A phenylalanine set among prolines was the most distinctive residue of our site, a largely nonpolar patch with charged edges on a bacterial N-acetyltransferase. Facing it was a helical minibinder of 69 residues. Every structure and every effect described here came from computation, and none from experiment.

The target: MIETLLIRPEREFDFDKIRSVVKTAFAGAEHTDGDEHNLVDRLRCTNEYIPELSFIAEVNGNIVGYAMFSRINIGITKAIALAPLAVLPDFQGYGIGRALIEAGHKKAAESDYYCSVVLGSPEYYSKSGYLPASPFGIIPPFDVPPRFYMVFPFKPELPHGTVRYSQAFDG

The starting binder: MKTLFEIFLEFVRKNGFDLEIYEKLKEEAKKEIEENGSEEAKKFLKILERIYEFYKENYGNENFKFNIQ

To keep the partners apart, remember that residues numbered up to 69 are the binder's, and all higher numbers are the target's. At the outset, binder helix 1 lay against Leu131, Phe136 and Pro153, while helix 3 covered Pro132, Pro135 and Phe136 and reached Arg147. Each mutant was built on the best design so far, which I will call the template, and compared with it.

## Mutant 1: positions 13 and 43

With Arg13 to Thr and Lys43 to Arg, predicted binding was stronger. In helix 1, Arg13 had formed a salt bridge with Glu102 and touched Gly129. The shorter threonine gave up that bridge and rested on Ser128 and Gly129. In helix 3, Arg43 kept the lysine's salt bridge to Glu157 and also packed against that residue, perhaps helped by its broad guanidinium group. The pose shifted, and both mutations entered the template, their shares of the gain unknown.

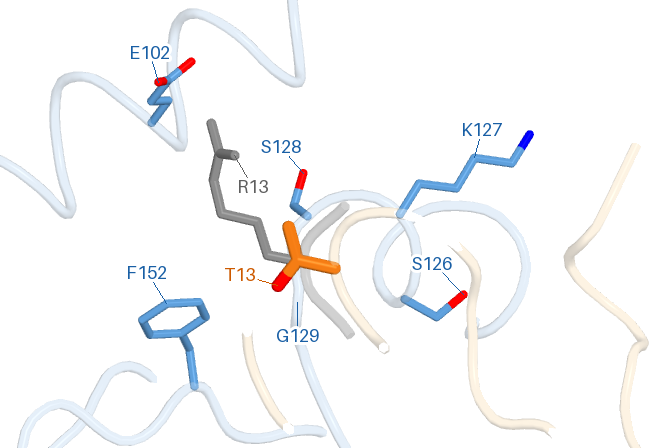
Arg13 to Thr near the target's Glu102, Ser128 and Gly129, with the old side chain gray, the new one orange and target residues blue. Dashes in these pictures mark polar contacts in a single prediction; the description keeps to bonds found in a majority of the models.

## Mutant 2: positions 9 and 47

Leu9 to His, paired with Ile47 to Gly, had a negative predicted effect. Leu9, in helix 1, had packed against Phe152 and Pro153; histidine kept Phe152 and hydrogen-bonded to the Pro153 backbone. In helix 3, glycine lost the isoleucine's hold on Pro135 and Phe136. The binder moved, gaining some contacts and shedding others. Presumably the hydrogen bond could not repay the lost nonpolar packing, and the template stayed.

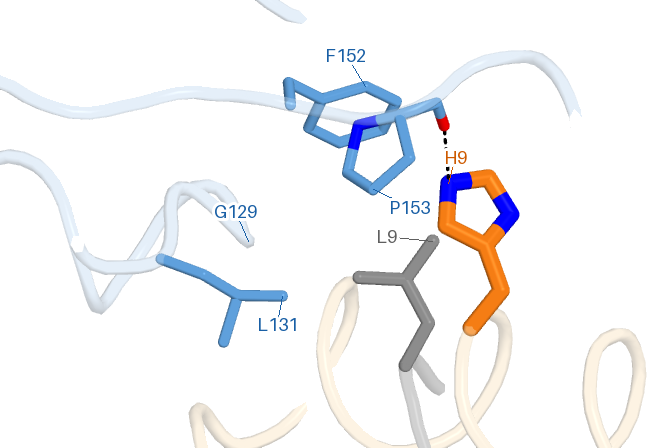
Leu9 to His beside the target's Phe152 and Pro153.

## Mutant 3: positions 9, 47, 55 and 59

The combination of Leu9 to Glu, Ile47 to Leu, Tyr55 to Leu and Tyr59 to Phe was predicted to bind far more weakly. No reliable placement emerged, so we had only the old contacts to reason from. The helix 3 tyrosines had rested on Pro132 and Arg147, respectively, and position 9 now brought a charge toward nonpolar Phe152 and Pro153. That charge was a plausible cost, though any of the four mutations could have contributed.

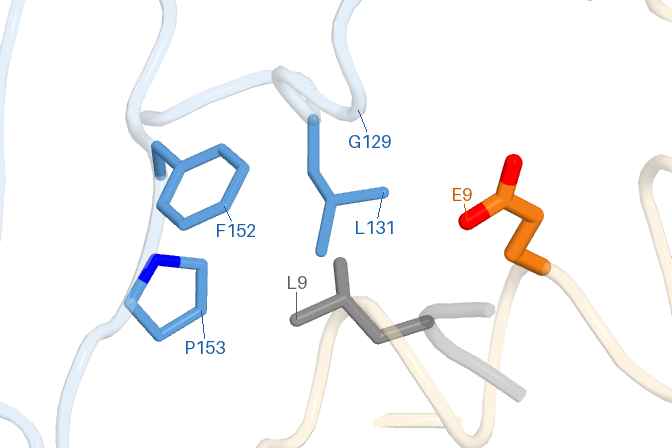
Leu9 to Glu with the target's Leu131, Phe152 and Pro153.

## Mutant 4: positions 5, 8, 9 and 51

Next came Phe5 to Tyr, Phe8 to Gly, Leu9 to Met and Ile51 to Val, which greatly underperformed in silico. The model could not settle on a pose. In helix 1, Phe5 had covered Phe136 and Pro153, Phe8 had covered Leu131, and Leu9 had met Phe152 and Pro153. Ile51, in helix 3, had lain on Pro135 and Phe136. Removing a ring and trimming the isoleucine probably thinned this nonpolar face, and glycine can also destabilize a helix.

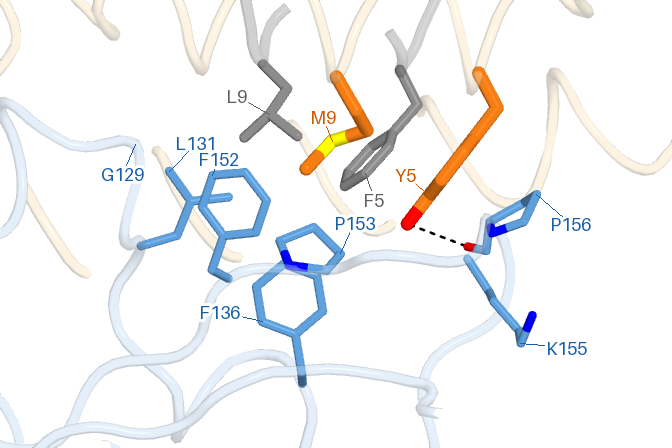
Leu9 to Met and Phe5 to Tyr near the target's Phe136, Phe152 and Pro153.

## Mutant 5: positions 58 and 66

After Asn58 to Glu and Phe66 to Thr, predicted binding was about the same. Asn58, in helix 3, had no lasting target contact, and glutamate only grazed Arg147. Threonine lost the packing of loop residue Phe66 on Pro122 and Glu123, suggesting that this contact mattered little, unless the two changes offset each other. Neither was kept.

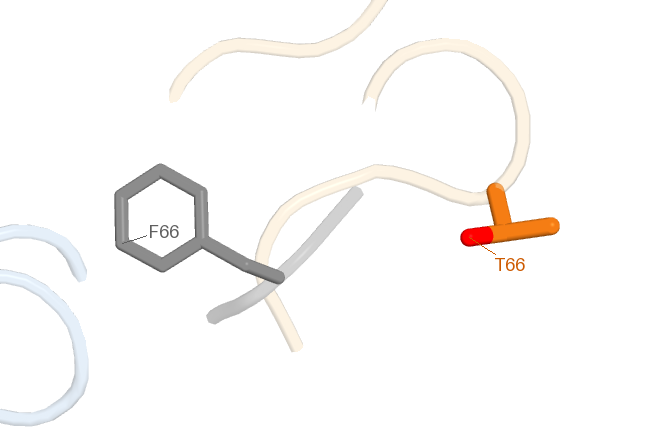
Phe66 to Thr, with the old binder laid onto the new pose and no target residue near enough to draw.

## Mutant 6: positions 8 and 47

For Phe8 to Gln with Ile47 to Tyr, the predicted effect was strongly negative. Glutamine still reached Leu131 and added Pro153, while tyrosine kept Phe136 but lost Pro135. Elsewhere, Leu4 gained Pro156, but Leu9 left Pro153 and Thr13 left Ser128 and Gly129. A polar amide may have been a poor replacement for a ring against leucine, although the bulky tyrosine could equally have been responsible.

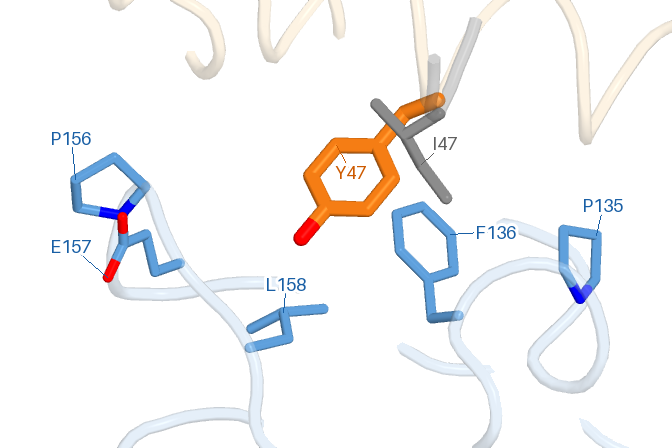
Ile47 to Tyr beside the target's Pro135 and Phe136.

## Mutant 7: positions 50 and 59

The mutant carrying Arg50 to Ala and Tyr59 to Trp was predicted to bind worse. Arg50, in helix 3, had lain against Pro135, which alanine scarcely reached. Tryptophan packed on Pro122 where tyrosine had met Arg147, and Thr13 lost its contacts. Either the shortened side chain or the relocated ring might explain the decline.

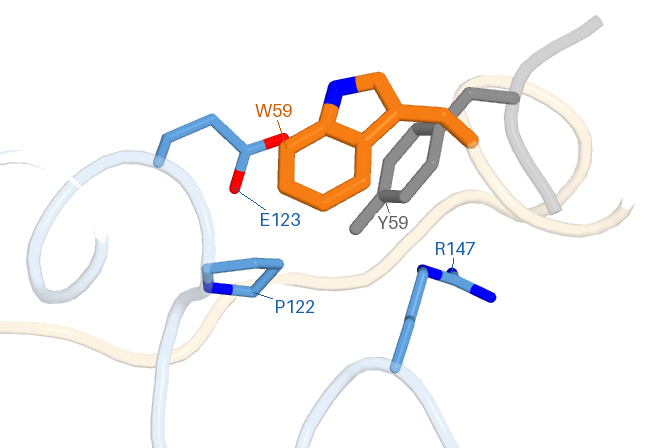
Tyr59 to Trp with the target's Pro122, Glu123 and Arg147.

## Mutant 8: positions 9 and 47

Leu9 to Ile together with Ile47 to Asp outperformed the template in silico. Isoleucine preserved the packing on Phe152 and Pro153, and aspartate retained Phe136 while losing Pro135. As the pose shifted, Phe5 gained Phe154 and Lys155, whereas Val12 left Leu131 and Thr13 left Ser128 and Gly129. The reseating of helix 1 may have helped, but the contacts did not explain why an acid was acceptable beside Phe136. Both mutations were carried forward.

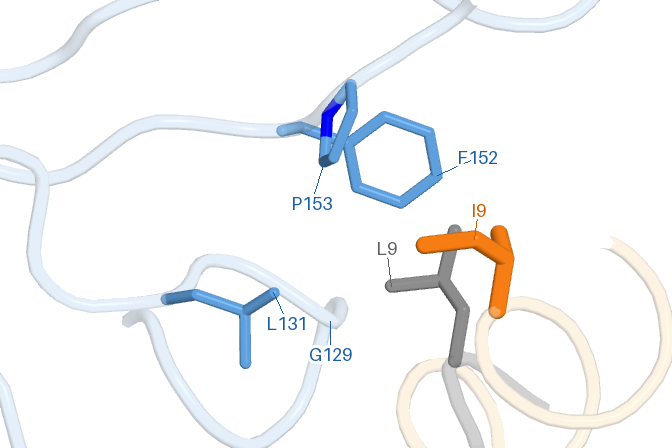
Leu9 to Ile beside the target's Phe152 and Pro153.

## Mutant 9: positions 50 and 54

With Arg50 to Glu and Phe54 to Leu, predicted binding was much weaker. The complex had no dependable pose. Phe54, in helix 3, had nestled among Pro132, Pro135, Pro146 and Arg147. Aromatic rings stack well against prolines, so leucine may have filled this spot poorly. The charge reversal at position 50, next to Pro135, remained another possible cause.

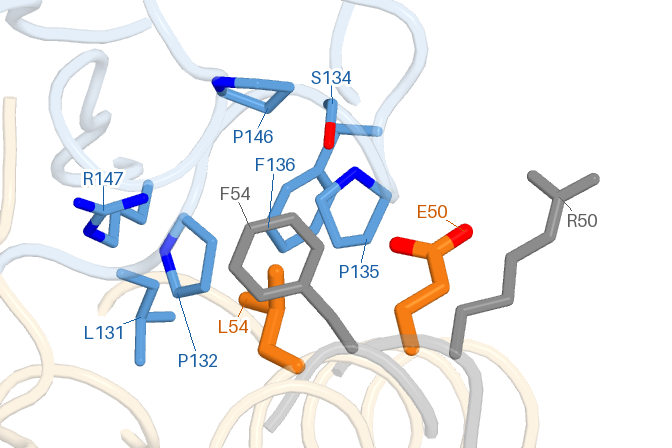
Phe54 to Leu and Arg50 to Glu, laid onto the earlier design's pose near the target's Pro132, Pro135, Pro146 and Arg147.

## Mutant 10: positions 12, 28, 63 and 69

Val12 to Ile, Glu28 to Lys, Asn63 to Gly and Gln69 to Asn gave a design predicted to bind more tightly. In helix 1, valine had touched only Gly129; the longer isoleucine also reached Leu131, as did loop residue Phe17. Position 28 in helix 2 and loop position 63 stayed clear of the target, and position 69 lost a faint contact with Lys127. Better coverage of Leu131 was a likely explanation, though never tested alone. All four mutations joined the template.

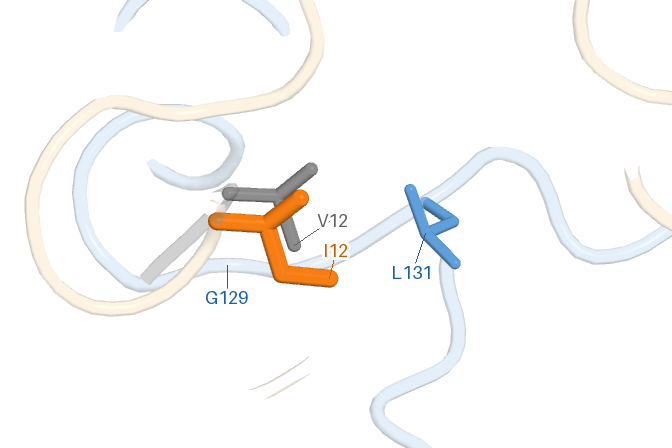
Val12 to Ile beside the target's Gly129 and Leu131.

## Mutant 11: positions 65 and 67

Lys65 to Phe and Asn67 to Ile left predicted binding essentially unchanged. Neither loop position had held the target before, and afterward only the isoleucine brushed Ser126. The added nonpolar surface apparently found little to cover, and the template remained.

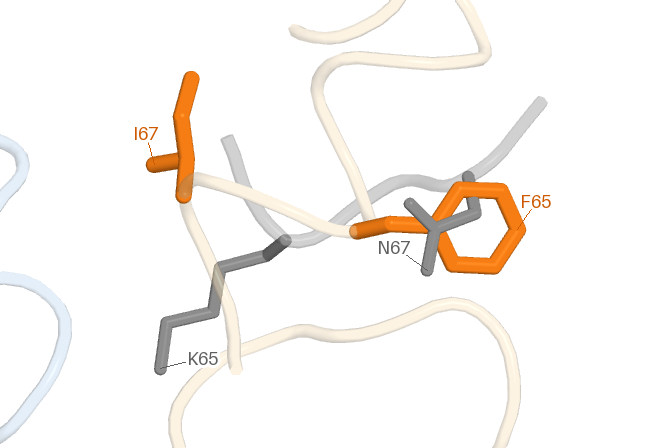
Asn67 to Ile and Lys65 to Phe, with the old binder laid onto the new pose and no target residue within drawing range.

## Mutant 12: positions 17, 43, 58 and 64

A mutant with Phe17 to Val, Arg43 to Val, Asn58 to Glu and Phe64 to Met was predicted to bind far worse. Val17 no longer reached Leu131, and Val43 touched Glu157 but could not form a salt bridge. Loop position 64 made no steady contact either way. Glu58 did form a salt bridge with Arg147, but this seemingly could not make up for the losses.

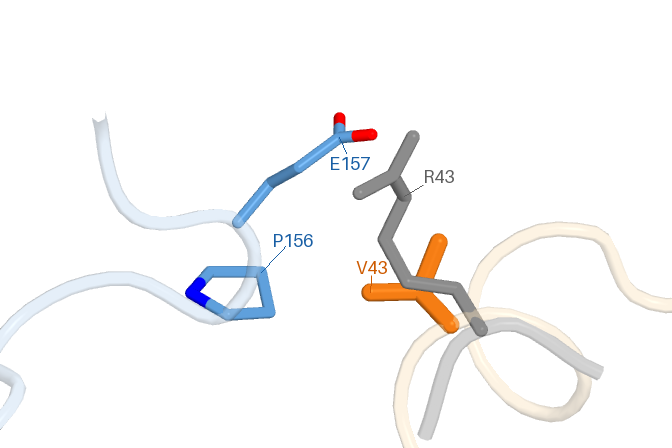
Arg43 to Val beside the target's Pro156 and Glu157.

## Mutant 13: positions 22, 43, 64 and 65

Tyr22 to Met, Arg43 to Lys, Phe64 to Leu and Lys65 to Glu together had a large negative predicted effect. Lysine kept the positive charge but lost the salt bridge, only skimming Pro156 and Glu157. Since lysine had made that bridge in the starting design, its success probably depended on the pose. The other positions, in helix 2 and the loop, never settled on the target, though they could have affected the binder's fold.

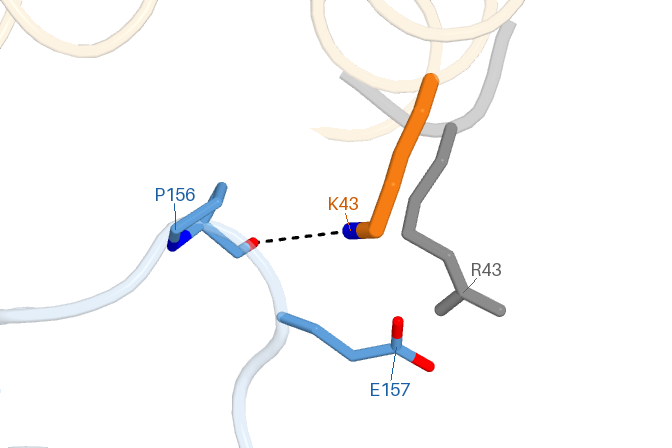
Arg43 to Lys beside the target's Pro156 and Glu157.

## Mutant 14: positions 5, 43, 55 and 59

With Phe5 to Tyr, Arg43 to Tyr, Tyr55 to Leu and Tyr59 to Met, the design underperformed by a wide margin in silico. Its placement was uncertain. Phe5 had lain along the stretch from Pro153 to Pro156, where a hydroxyl might have been awkward. The other mutations removed the charge facing Glu157, the ring on Pro132, and the ring on Pro122 and Arg147, so no single cause could be picked out.

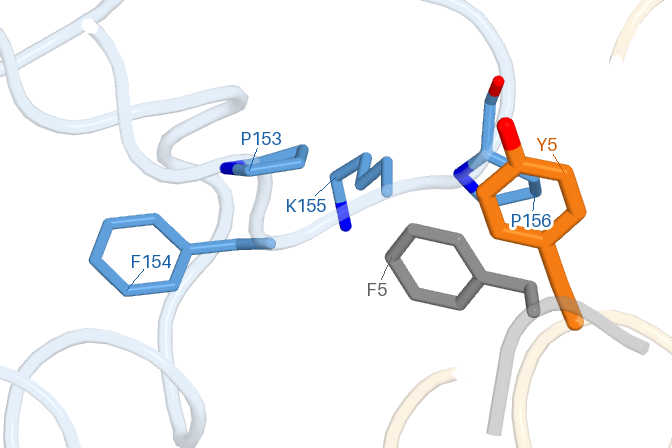
Phe5 to Tyr, laid onto the earlier design's pose beside the target's Pro153, Phe154, Lys155 and Pro156.

## Mutant 15: positions 9, 12, 43 and 55

Ile9 to Met, Ile12 to Phe, Arg43 to Tyr and Tyr55 to Asp made predicted binding far weaker. No trustworthy pose was found. The isoleucines had fitted against Phe152 and Pro153, and against Gly129 and Leu131, where longer or bulkier groups may have crowded. Losing the charge opposite Glu157 and replacing the ring on Pro132 with an acid could also have hurt.

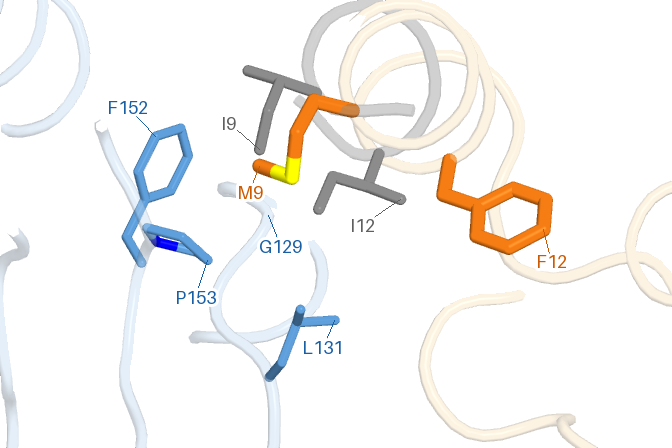
Ile9 to Met and Ile12 to Phe near the target's Gly129, Leu131, Phe152 and Pro153.

## Mutant 16: positions 50 and 58

For Arg50 to Lys with Asn58 to Glu, the predicted effect was roughly neutral. Lysine packed on Pro135, which arginine had only brushed in this template, and glutamate came just within reach of Arg147. Swapping one long, basic side chain for another appeared tolerable, and neither mutation was adopted.

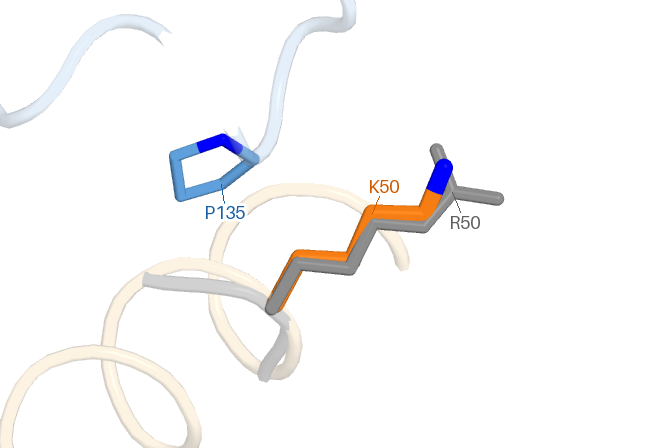
Arg50 to Lys beside the target's Pro135.

## The design and its target

The best design overall was mutant 10, predicted to bind far better than the start and with a confidently modelled interface. It carried Leu9 to Ile, Val12 to Ile, Arg13 to Thr, Glu28 to Lys, Lys43 to Arg, Ile47 to Asp, Asn63 to Gly and Gln69 to Asn.

Its sequence: MKTLFEIFIEFITKNGFDLEIYEKLKEKAKKEIEENGSEEAKRFLKDLERIYEFYKENYGNEGFKFNIN

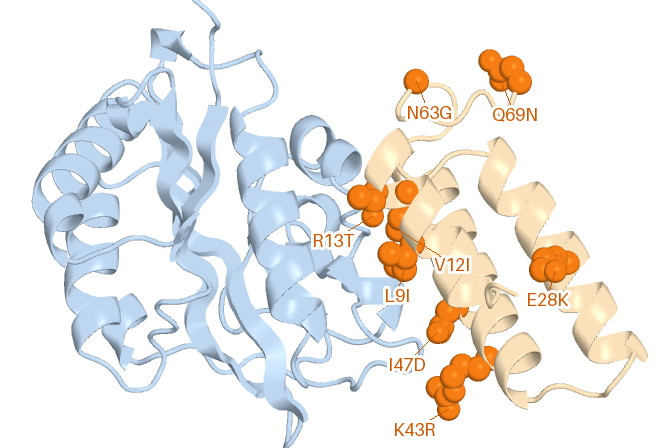
The whole final complex, with the target pale blue, the binder pale orange and side chains that differ from the start as orange spheres.

So what did this target want? Because mutations always came in groups, the preferences were inferences. The predictions favored a nonpolar helix 1, with Phe5 along Pro153 to Pro156, Ile9 on Phe152 and Pro153, and Phe8 and Ile12 covering Leu131 with help from Phe17. On helix 3, they favored Ile51 on Phe136, aromatic rings at 54, 55 and 59 against the target's prolines and Arg147, and Arg43 paired with Glu157. Aspartate was accepted at 47, and a long, basic residue at 50.

The predictions gave little reward for an acid at 58 or for added nonpolar groups at 65 and 67. Above all, they argued against shrinking the aromatic contacts, putting polar groups at 8 or 9, and giving up the salt bridge to Glu157.